# Substitutions in a minibinder against a Copia-like domain protein

The target is Retrotransposon Copia-like N-terminal domain-containing protein, from Saliceae.

Target sequence: MADVPEEKSAGNASIPPQYIPVSNTKFEVEKFDGKGNFGMWKCEVMDMLVQMNLDFTLEDKPEDLDEKSWERINRLACSSIRLCLVKDQKYAFSEQNSAKELWQALEDKFMKKSIENRLYFHE

Starting binder sequence: SNNDDDSEVYLLIARYKANRFIKEKDEEKREQYMENFLLAVELAKEQGQDLSEAEELLKEMIEAEKARQ

Predicted complex (target, then binder):
């Protein structure tokens, strides 16, 4: 049931873009520090993305979505993933513009050995 | 660029999931799309979005499923 008057339907201009009353504020994933169990952290982030209905952003753009809508959805997904990183890691992964690229970059650094992953060598 | 419609993201997701449900031939994948649609609608509701389009999409999804039975 819609509990808000319809005067704000279409809502393209009047709602502050970063104000989100979504209950994701109560779902916490422990932030990844670059040294912990990446595989487990990745599973927890995937669970969060599923709960936020954002897991499909890890694949190519759907044919039924326009580019502008896709960019908005990806902005939310990337922000959500980055909030699960400690500050240093968040800044290291700030250049990716899509959740797919961000997810791949995280996997490349922490699941693959293309550049001598430091965390892997310390174990 | 910062777009004014960031608050409507869940309605965009709901539309996509509904379209996927209607086109999908695999029953298990249709169940997943319906669950995803309902979740997106619930998130849109929590943000105070107008749900009239989502309600129409749900009717279409139900009619499509009946046509398969």
């Amino acid at each position: 049931m819609a509990d808000v008057p319809e005067e704000k339907s279409a809502g393209n201009a009047s709602i502050p873009p970063q104000y989100i009353p979504v209950s994701n504020t109560k779902f916490e994933v422990e932030k990844f520090d670059g040294k912990g169990n990446f595989g487990m952290w990745k599973c927890e982030v995937m669970d969060m993305l599923v709960q936020m209905n954002l897991d499909f952003t890890l694949e190519d753009k759907p044919e039924d979505l326009d580019e502008k809508s896709w960019e908005r959805i990806n902005r939310l997904a990337c922000s959500s993933i980055r909030l699960c990183l400690v500050k240093d890691q968040k800044y290291a992964f700030s250049e990716q513009n899509s959740a797919k690229e961000l997810w791949q970059a995280l996997e490349d650094k922490f699941m693959k050995k293309s550049i001598e992953n430091r965390l892997y060598f310390h174990e | 660029s910062n777009n004014d419609d960031d608050s409507e993201v869940y309605l965009l997701i709901a539309r996509y999931k509904a379209n996927r449900f209607i086109k999908e031939k695999d029953e298990e994948k249709r169940e997943q799309y319906m669950e995803n649609f309902l979740l997106a609608v619930e998130l849109a509701k929590e943000q105070g979005q107008d749900l009239s389009e989502a309600e129409e999409l749900l009717k279409e999804m139900i009619e499509a499923e009946k046509a398969r039975q």

Every structure and every change in binding described here is a computational prediction that no measurement has checked.

## Trial 1: L51S+S52T

The starting binder has no reliable placement on the target, so its contacts are unknown. What happens when loop residue L51 becomes serine and S52, in helix 3, becomes threonine?

Result: By the model, the variant is more likely to bind, and it becomes the incumbent, the design that further trials build on. Neither new residue keeps a hold on the target, so contacts do not explain the gain.

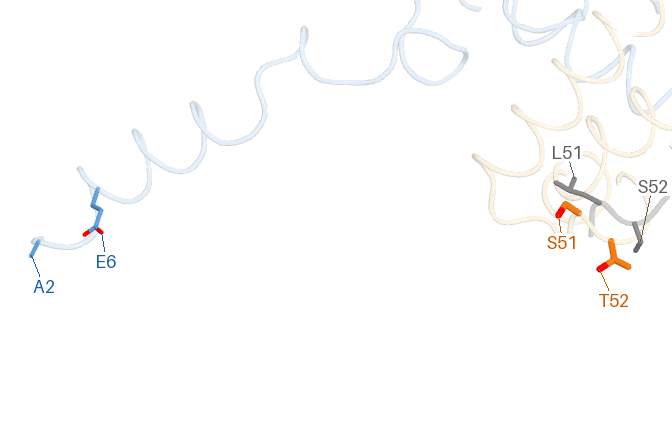
L51S+S52T with target A2 and E6, showing old side chains in gray, new ones in orange and target residues in blue. The close-ups each come from a single predicted structure, whose polar contacts are dashed; the description keeps to bonds found in a majority of the models.

## Trial 2: L12K+I13K

In binder helix 1, L12 rests against target S69 and R72, and I13 against target N53, F56 and I73. How do two lysines fare here?

Result: The model finds binding far less likely, and the incumbent stays. The variant cannot be placed reliably, probably because charged side chains suit this partly nonpolar surface poorly, especially near the target's positive R72.

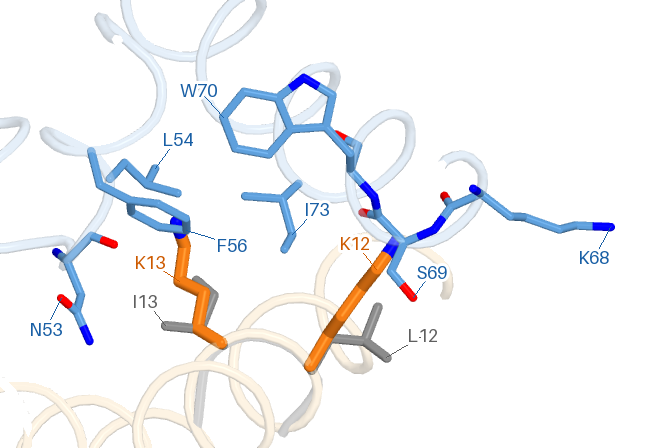
L12K+I13K overlaid on the earlier pose, with target N53, F56, S69 and I73.

## Trial 3: D5P+R20L

Binder helix 1 makes salt bridges from D5 to target R72, which it also lies against, and from R20 to target D64. What do proline at 5 and leucine at 20 do?

Result: This design is less likely to bind, by the model, and is set aside with its position uncertain. Both bridging charges are gone and proline may disturb the helix, but these effects cannot be separated.

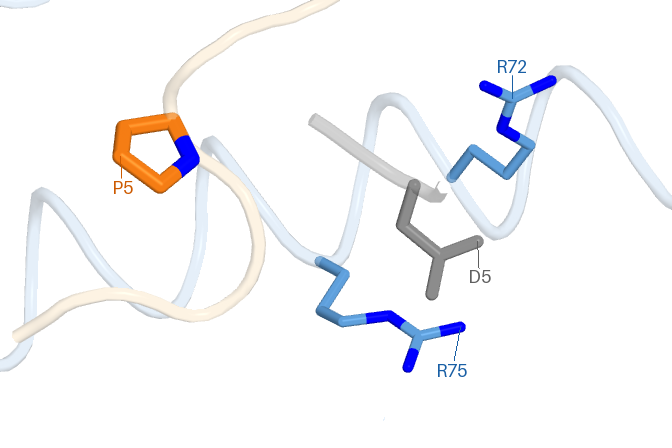
D5P overlaid on the earlier pose, with target R72 and R75.

## Trial 4: L12N+L39S

Binder L12 lies against target S69 and R72, while L39, in helix 2, grazes target V50, Q51 and N53. What if they become asparagine and serine?

Result: Predicted binding is less likely, so both leucines stay. No dependable arrangement emerges, perhaps because the polar replacements offer less hydrophobic surface to bury.

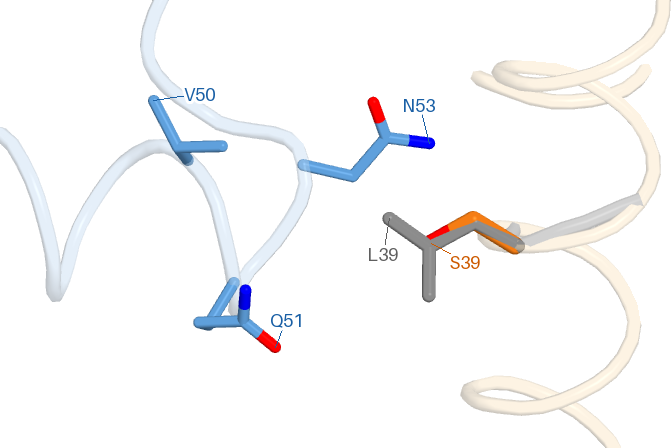
L39S overlaid on the earlier pose, with target V50, Q51 and N53.

## Trial 5: E8G+L39F

E8, in binder helix 1, brushes target R72, and binder L39 sits lightly on target V50, Q51 and N53. How do glycine at 8 and phenylalanine at 39 compare?

Result: The model rates the pair less likely to bind, and it is dropped. Its contacts are uncertain. Glycine may loosen the helix, or the aromatic ring may fit poorly where leucine sits.

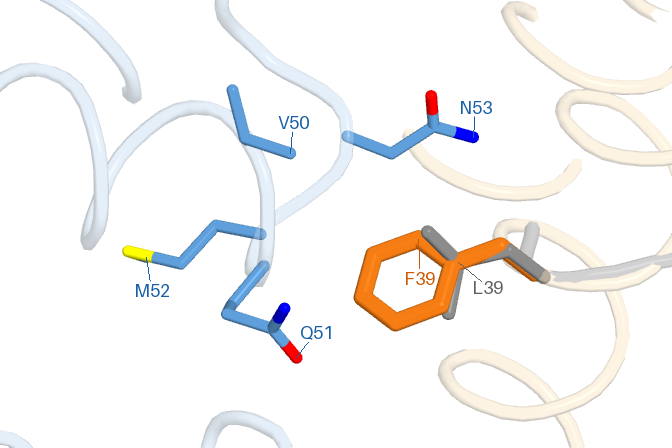
L39F overlaid on the earlier pose, with target V50, Q51, M52 and N53.

## Trial 6: L12H+E46Q

Binder L12 meets target S69 and R72, and E46, in helix 2, just reaches target N24. What follows from histidine at 12 and glutamine at 46?

Result: Binding becomes much less likely in the model, and the incumbent holds. There is no trustworthy complex to inspect, but another loss with a more polar residue at 12 suggests that leucine's packing matters.

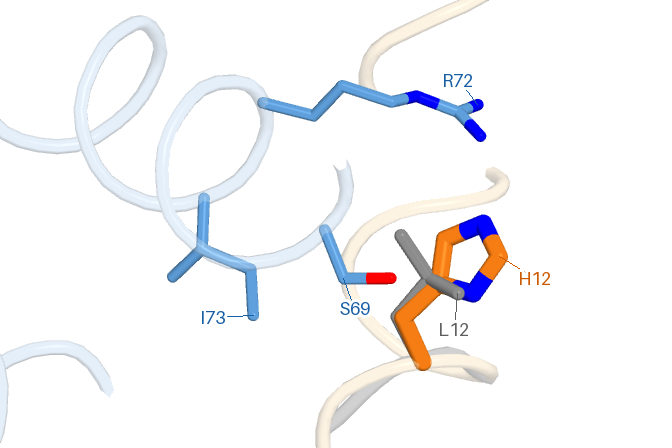
L12H overlaid on the earlier pose, with target S69, R72 and I73.

## Trial 7: R20D+L43N

Binder R20 pairs with target D64, and L43, in helix 2, presses against target M52. What is the effect of aspartate at 20 and asparagine at 43?

Result: The variant is far less likely to bind, by the model, and is discarded without a clear placement. Aspartate could repel target D64, and asparagine is probably a poor partner for the target's nonpolar M52.

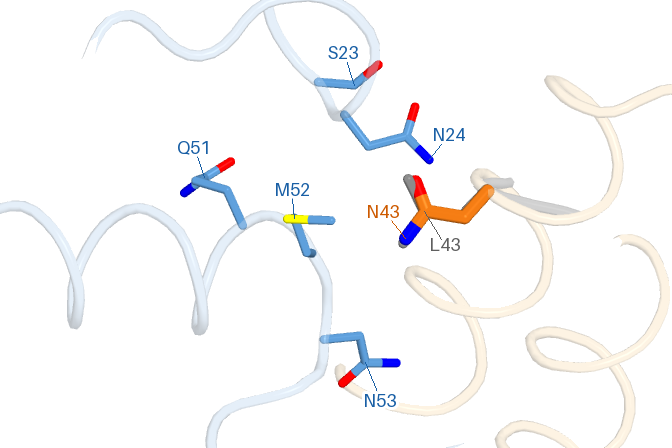
L43N overlaid on the earlier pose, with target N24, Q51, M52 and N53.

## Trial 8: D5T+K17L

Binder D5 forms a salt bridge with target R72, while K17, farther along helix 1, skims target N53 and F56. What if they become threonine and leucine?

Result: The model makes binding much less likely, so neither is kept. The variant's contacts are unresolved. The cost could come from losing the charge at 5, the long polar side chain at 17, or both.

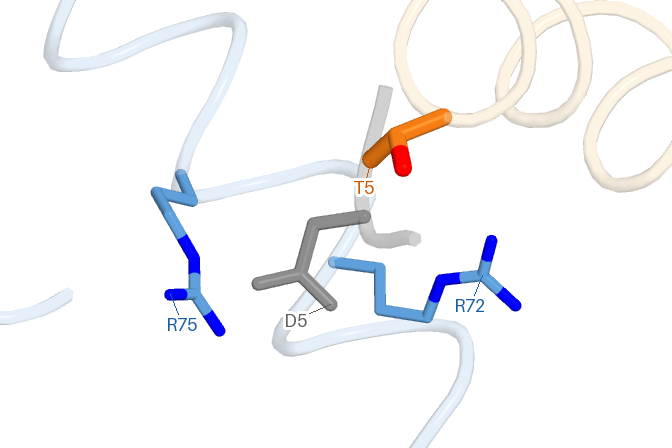
D5T overlaid on the earlier pose, with target R72 and R75.

## Trial 9: D6K+K17R

In binder helix 1, D6 has only marginal contact with target L76, as does K17 with target N53 and F56. How do lysine at 6 and arginine at 17 fare?

Result: This design is far more likely to bind, by the model, and becomes the incumbent. The binder shifts, with K6 lying against target L76 and R17 hydrogen bonding to target N53 while resting on F56. Lysine's hydrocarbon stem plausibly suits leucine better than aspartate does, and arginine's flat tip offers both hydrogen bond donors and packing surface. Either substitution, or both, may be responsible.

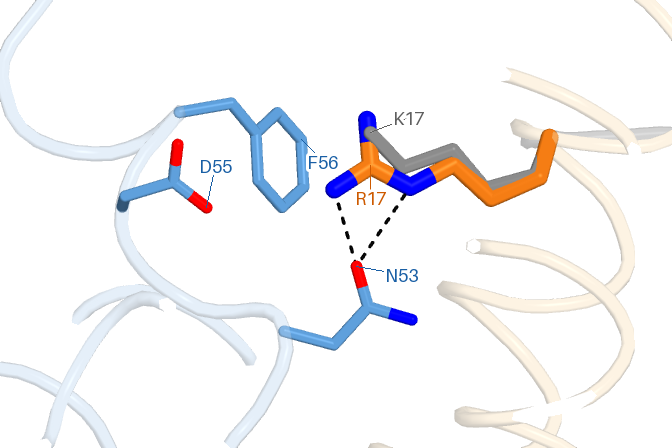
K17R with target N53, D55 and F56, the old binder overlaid on the new pose.

## Trial 10: Y10F+N36Q

Y10, in binder helix 1, leans on target L76, and N36, in helix 2, has a backbone hydrogen bond with target N53. What comes of phenylalanine at 10 and glutamine at 36?

Result: The model judges binding more likely, and both substitutions join the incumbent. Binder F10 meets target M52 as well as L76, while Q36 retains the hydrogen bond. Losing the hydroxyl may help the ring settle on these nonpolar residues, though glutamine could also contribute.

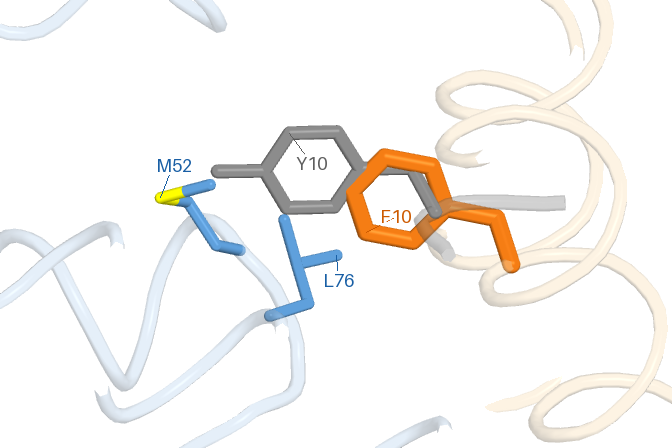
Y10F with target M52 and L76.

## Trial 11: S1M+E46Q

Neither S1, at the binder's N terminus, nor E46 has a lasting target contact in this incumbent. What happens with methionine at 1 and glutamine at 46?

Result: The predicted likelihood of binding is about the same, and the incumbent stays. Binder M1 lies against target R75 and L76, and Q46 grazes target V22. Contacts from a potentially mobile chain end may add little.

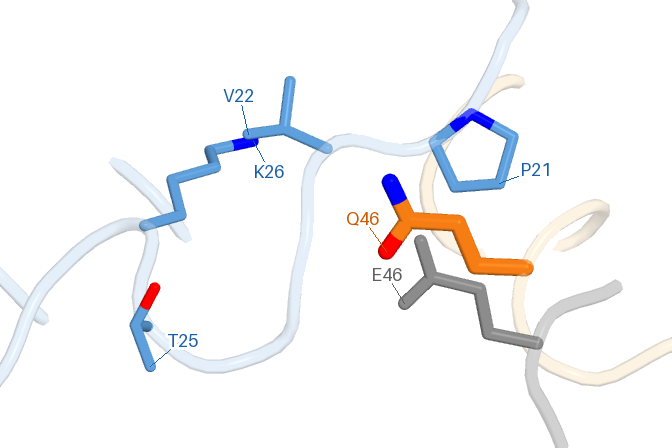
E46Q with target P21, V22, T25 and K26.

## Trial 12: Y16A+K23R

In binder helix 1, Y16 nestles against target F56, P62 and L65, and K23 brushes target D64. What do alanine at 16 and arginine at 23 do?

Result: By the model, the variant is far less likely to bind, and it is dropped. Its placement is uncertain. Removing the aromatic ring seems the likelier cause, since K23R preserves the charge at a marginal contact.

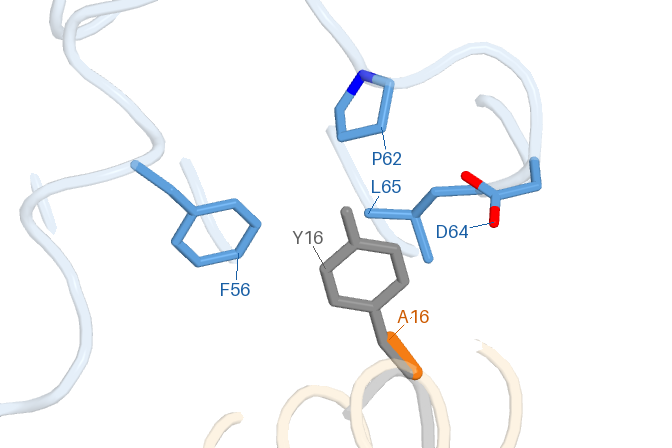
Y16A overlaid on the earlier pose, with target F56, P62, D64 and L65.

## Trial 13: Y16L+L58Y

Binder Y16 spans target F56, P62 and L65, whereas L58, in helix 3, has no consistent target contact. What if 16 becomes leucine and 58 tyrosine?

Result: Binding is less likely in the model, so the incumbent remains. The binder moves, and L16 retains only target F56. Binder Y58 meets target A13 through P16, while binder F37, E42 and L43 gain contacts with target I15, Q18 and V22, respectively. These additions apparently fail to offset the reduced packing at 16.

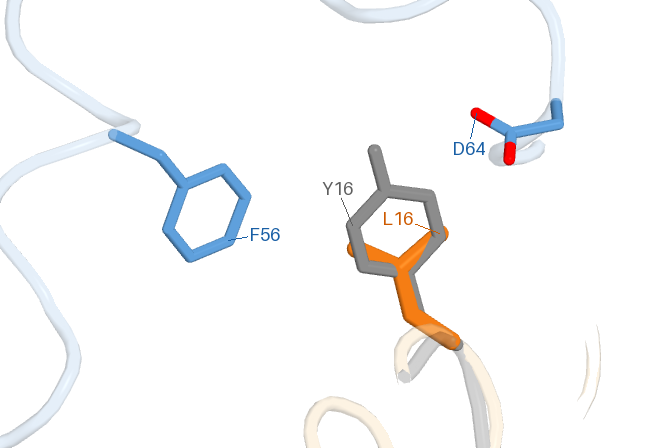
Y16L with target F56 and D64, the old binder overlaid on the new pose.

## Trial 14: S1M+K59E

Binder S1, at the chain's start, and K59, in helix 3, both lack persistent target contacts. How do methionine at 1 and glutamate at 59 compare?

Result: The model sees essentially no change, and neither is adopted. The pose moves, with binder M1 again on target R75 and L76 and E59 unengaged. The extra terminal packing again appears to bring little.

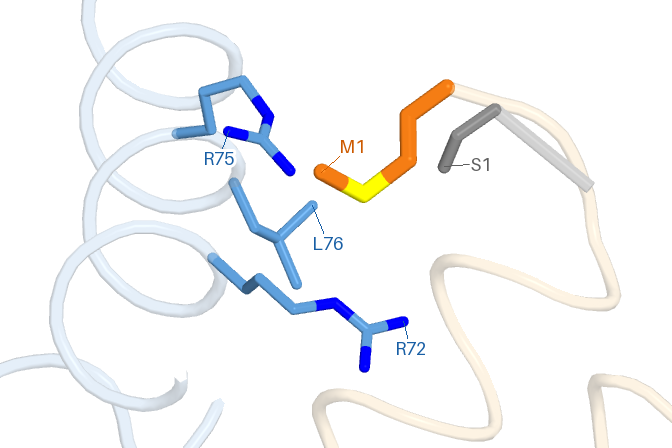
S1M with target R72, R75 and L76.

## Trial 15: I13V+R20Q

Binder I13 sits against target N53, F56 and I73, and binder R20 bridges to target D64. What follows from valine at 13 and glutamine at 20?

Result: The variant is about as likely to bind, by the model, and the incumbent is retained. Binder V13 keeps the same partners, while Q20 has no stable contact. A smaller branched side chain seems sufficient at 13, and the salt bridge looks dispensable here.

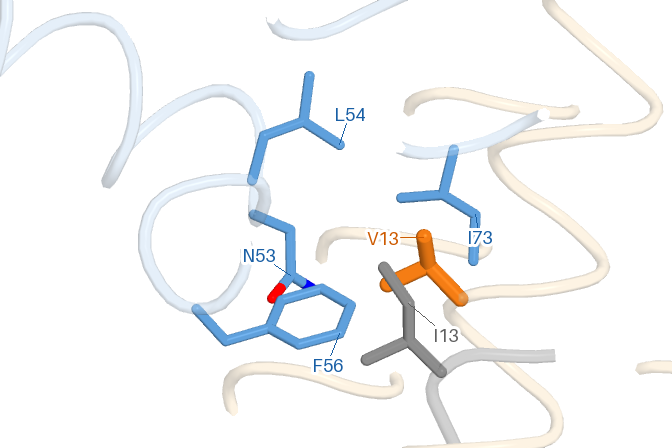
I13V with target N53, L54, F56 and I73.

## Trial 16: Y16L+A40S

Binder Y16 covers target F56, P62 and L65, and A40, in helix 2, lightly meets target N53. What is the effect of leucine at 16 and serine at 40?

Result: The model finds this design less likely to bind, and it is set aside. Binder S40 hydrogen bonds to target N53, while L16 touches target F56 and D64 but loses P62 and L65. Leucine probably cannot match the ring's reach.

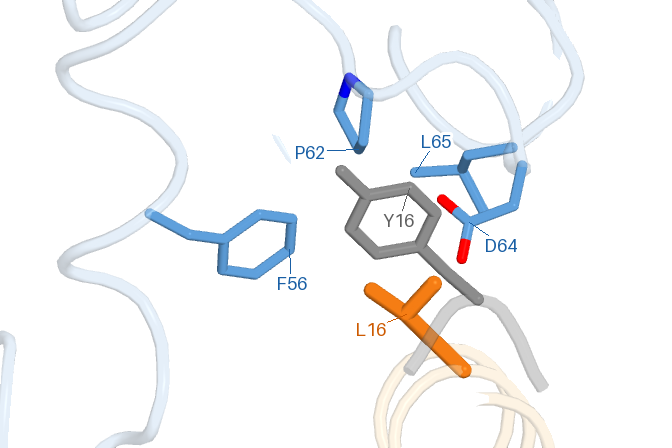
Y16L with target F56, P62, D64 and L65.

## Which design comes out best?

The best design carries D6K+Y10F+K17R+N36Q+L51S+S52T. By the model, it is far more likely to bind than the start, and its interface is predicted with confidence.

Final binder sequence: SNNDDKSEVFLLIARYRANRFIKEKDEEKREQYMEQFLLAVELAKEQGQDSTEAEELLKEMIEAEKARQ

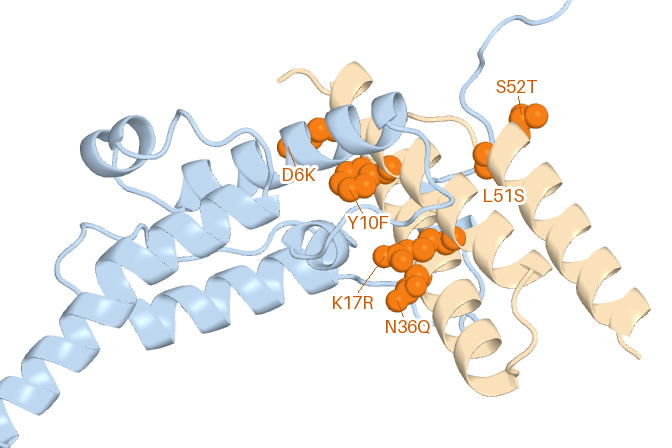
The whole final complex, with the target pale blue, the binder pale orange and side chains that differ from the start as orange spheres.

## What does this target want from a binder?

The predictions favor a largely nonpolar face on binder helix 1: V9 against target R72, I73 and L76; phenylalanine at 10 against target M52 and L76; leucine at 12 against target S69 and R72; isoleucine or valine at 13 against target N53, F56 and I73; and tyrosine at 16 across target F56, P62 and L65. From helix 2, binder L38, L39 and L43 meet target Y19, N53 and M52, respectively.

Around this face, the favored design sets K6 against target L76, and hydrogen bonds to target N53 through R17 and a backbone contact at Q36. Binder E8 and R20 form salt bridges with target R72 and D64, respectively, though the latter appears optional.

Because substitutions come in pairs, preferences at single positions are inferences. The predictions disfavor variants with polar or charged replacements at binder 12, 13 or 43, a smaller side chain at 16, or the tested replacements of D5 and L39. They show no net benefit in variants that add contacts from the N terminus or helix 3.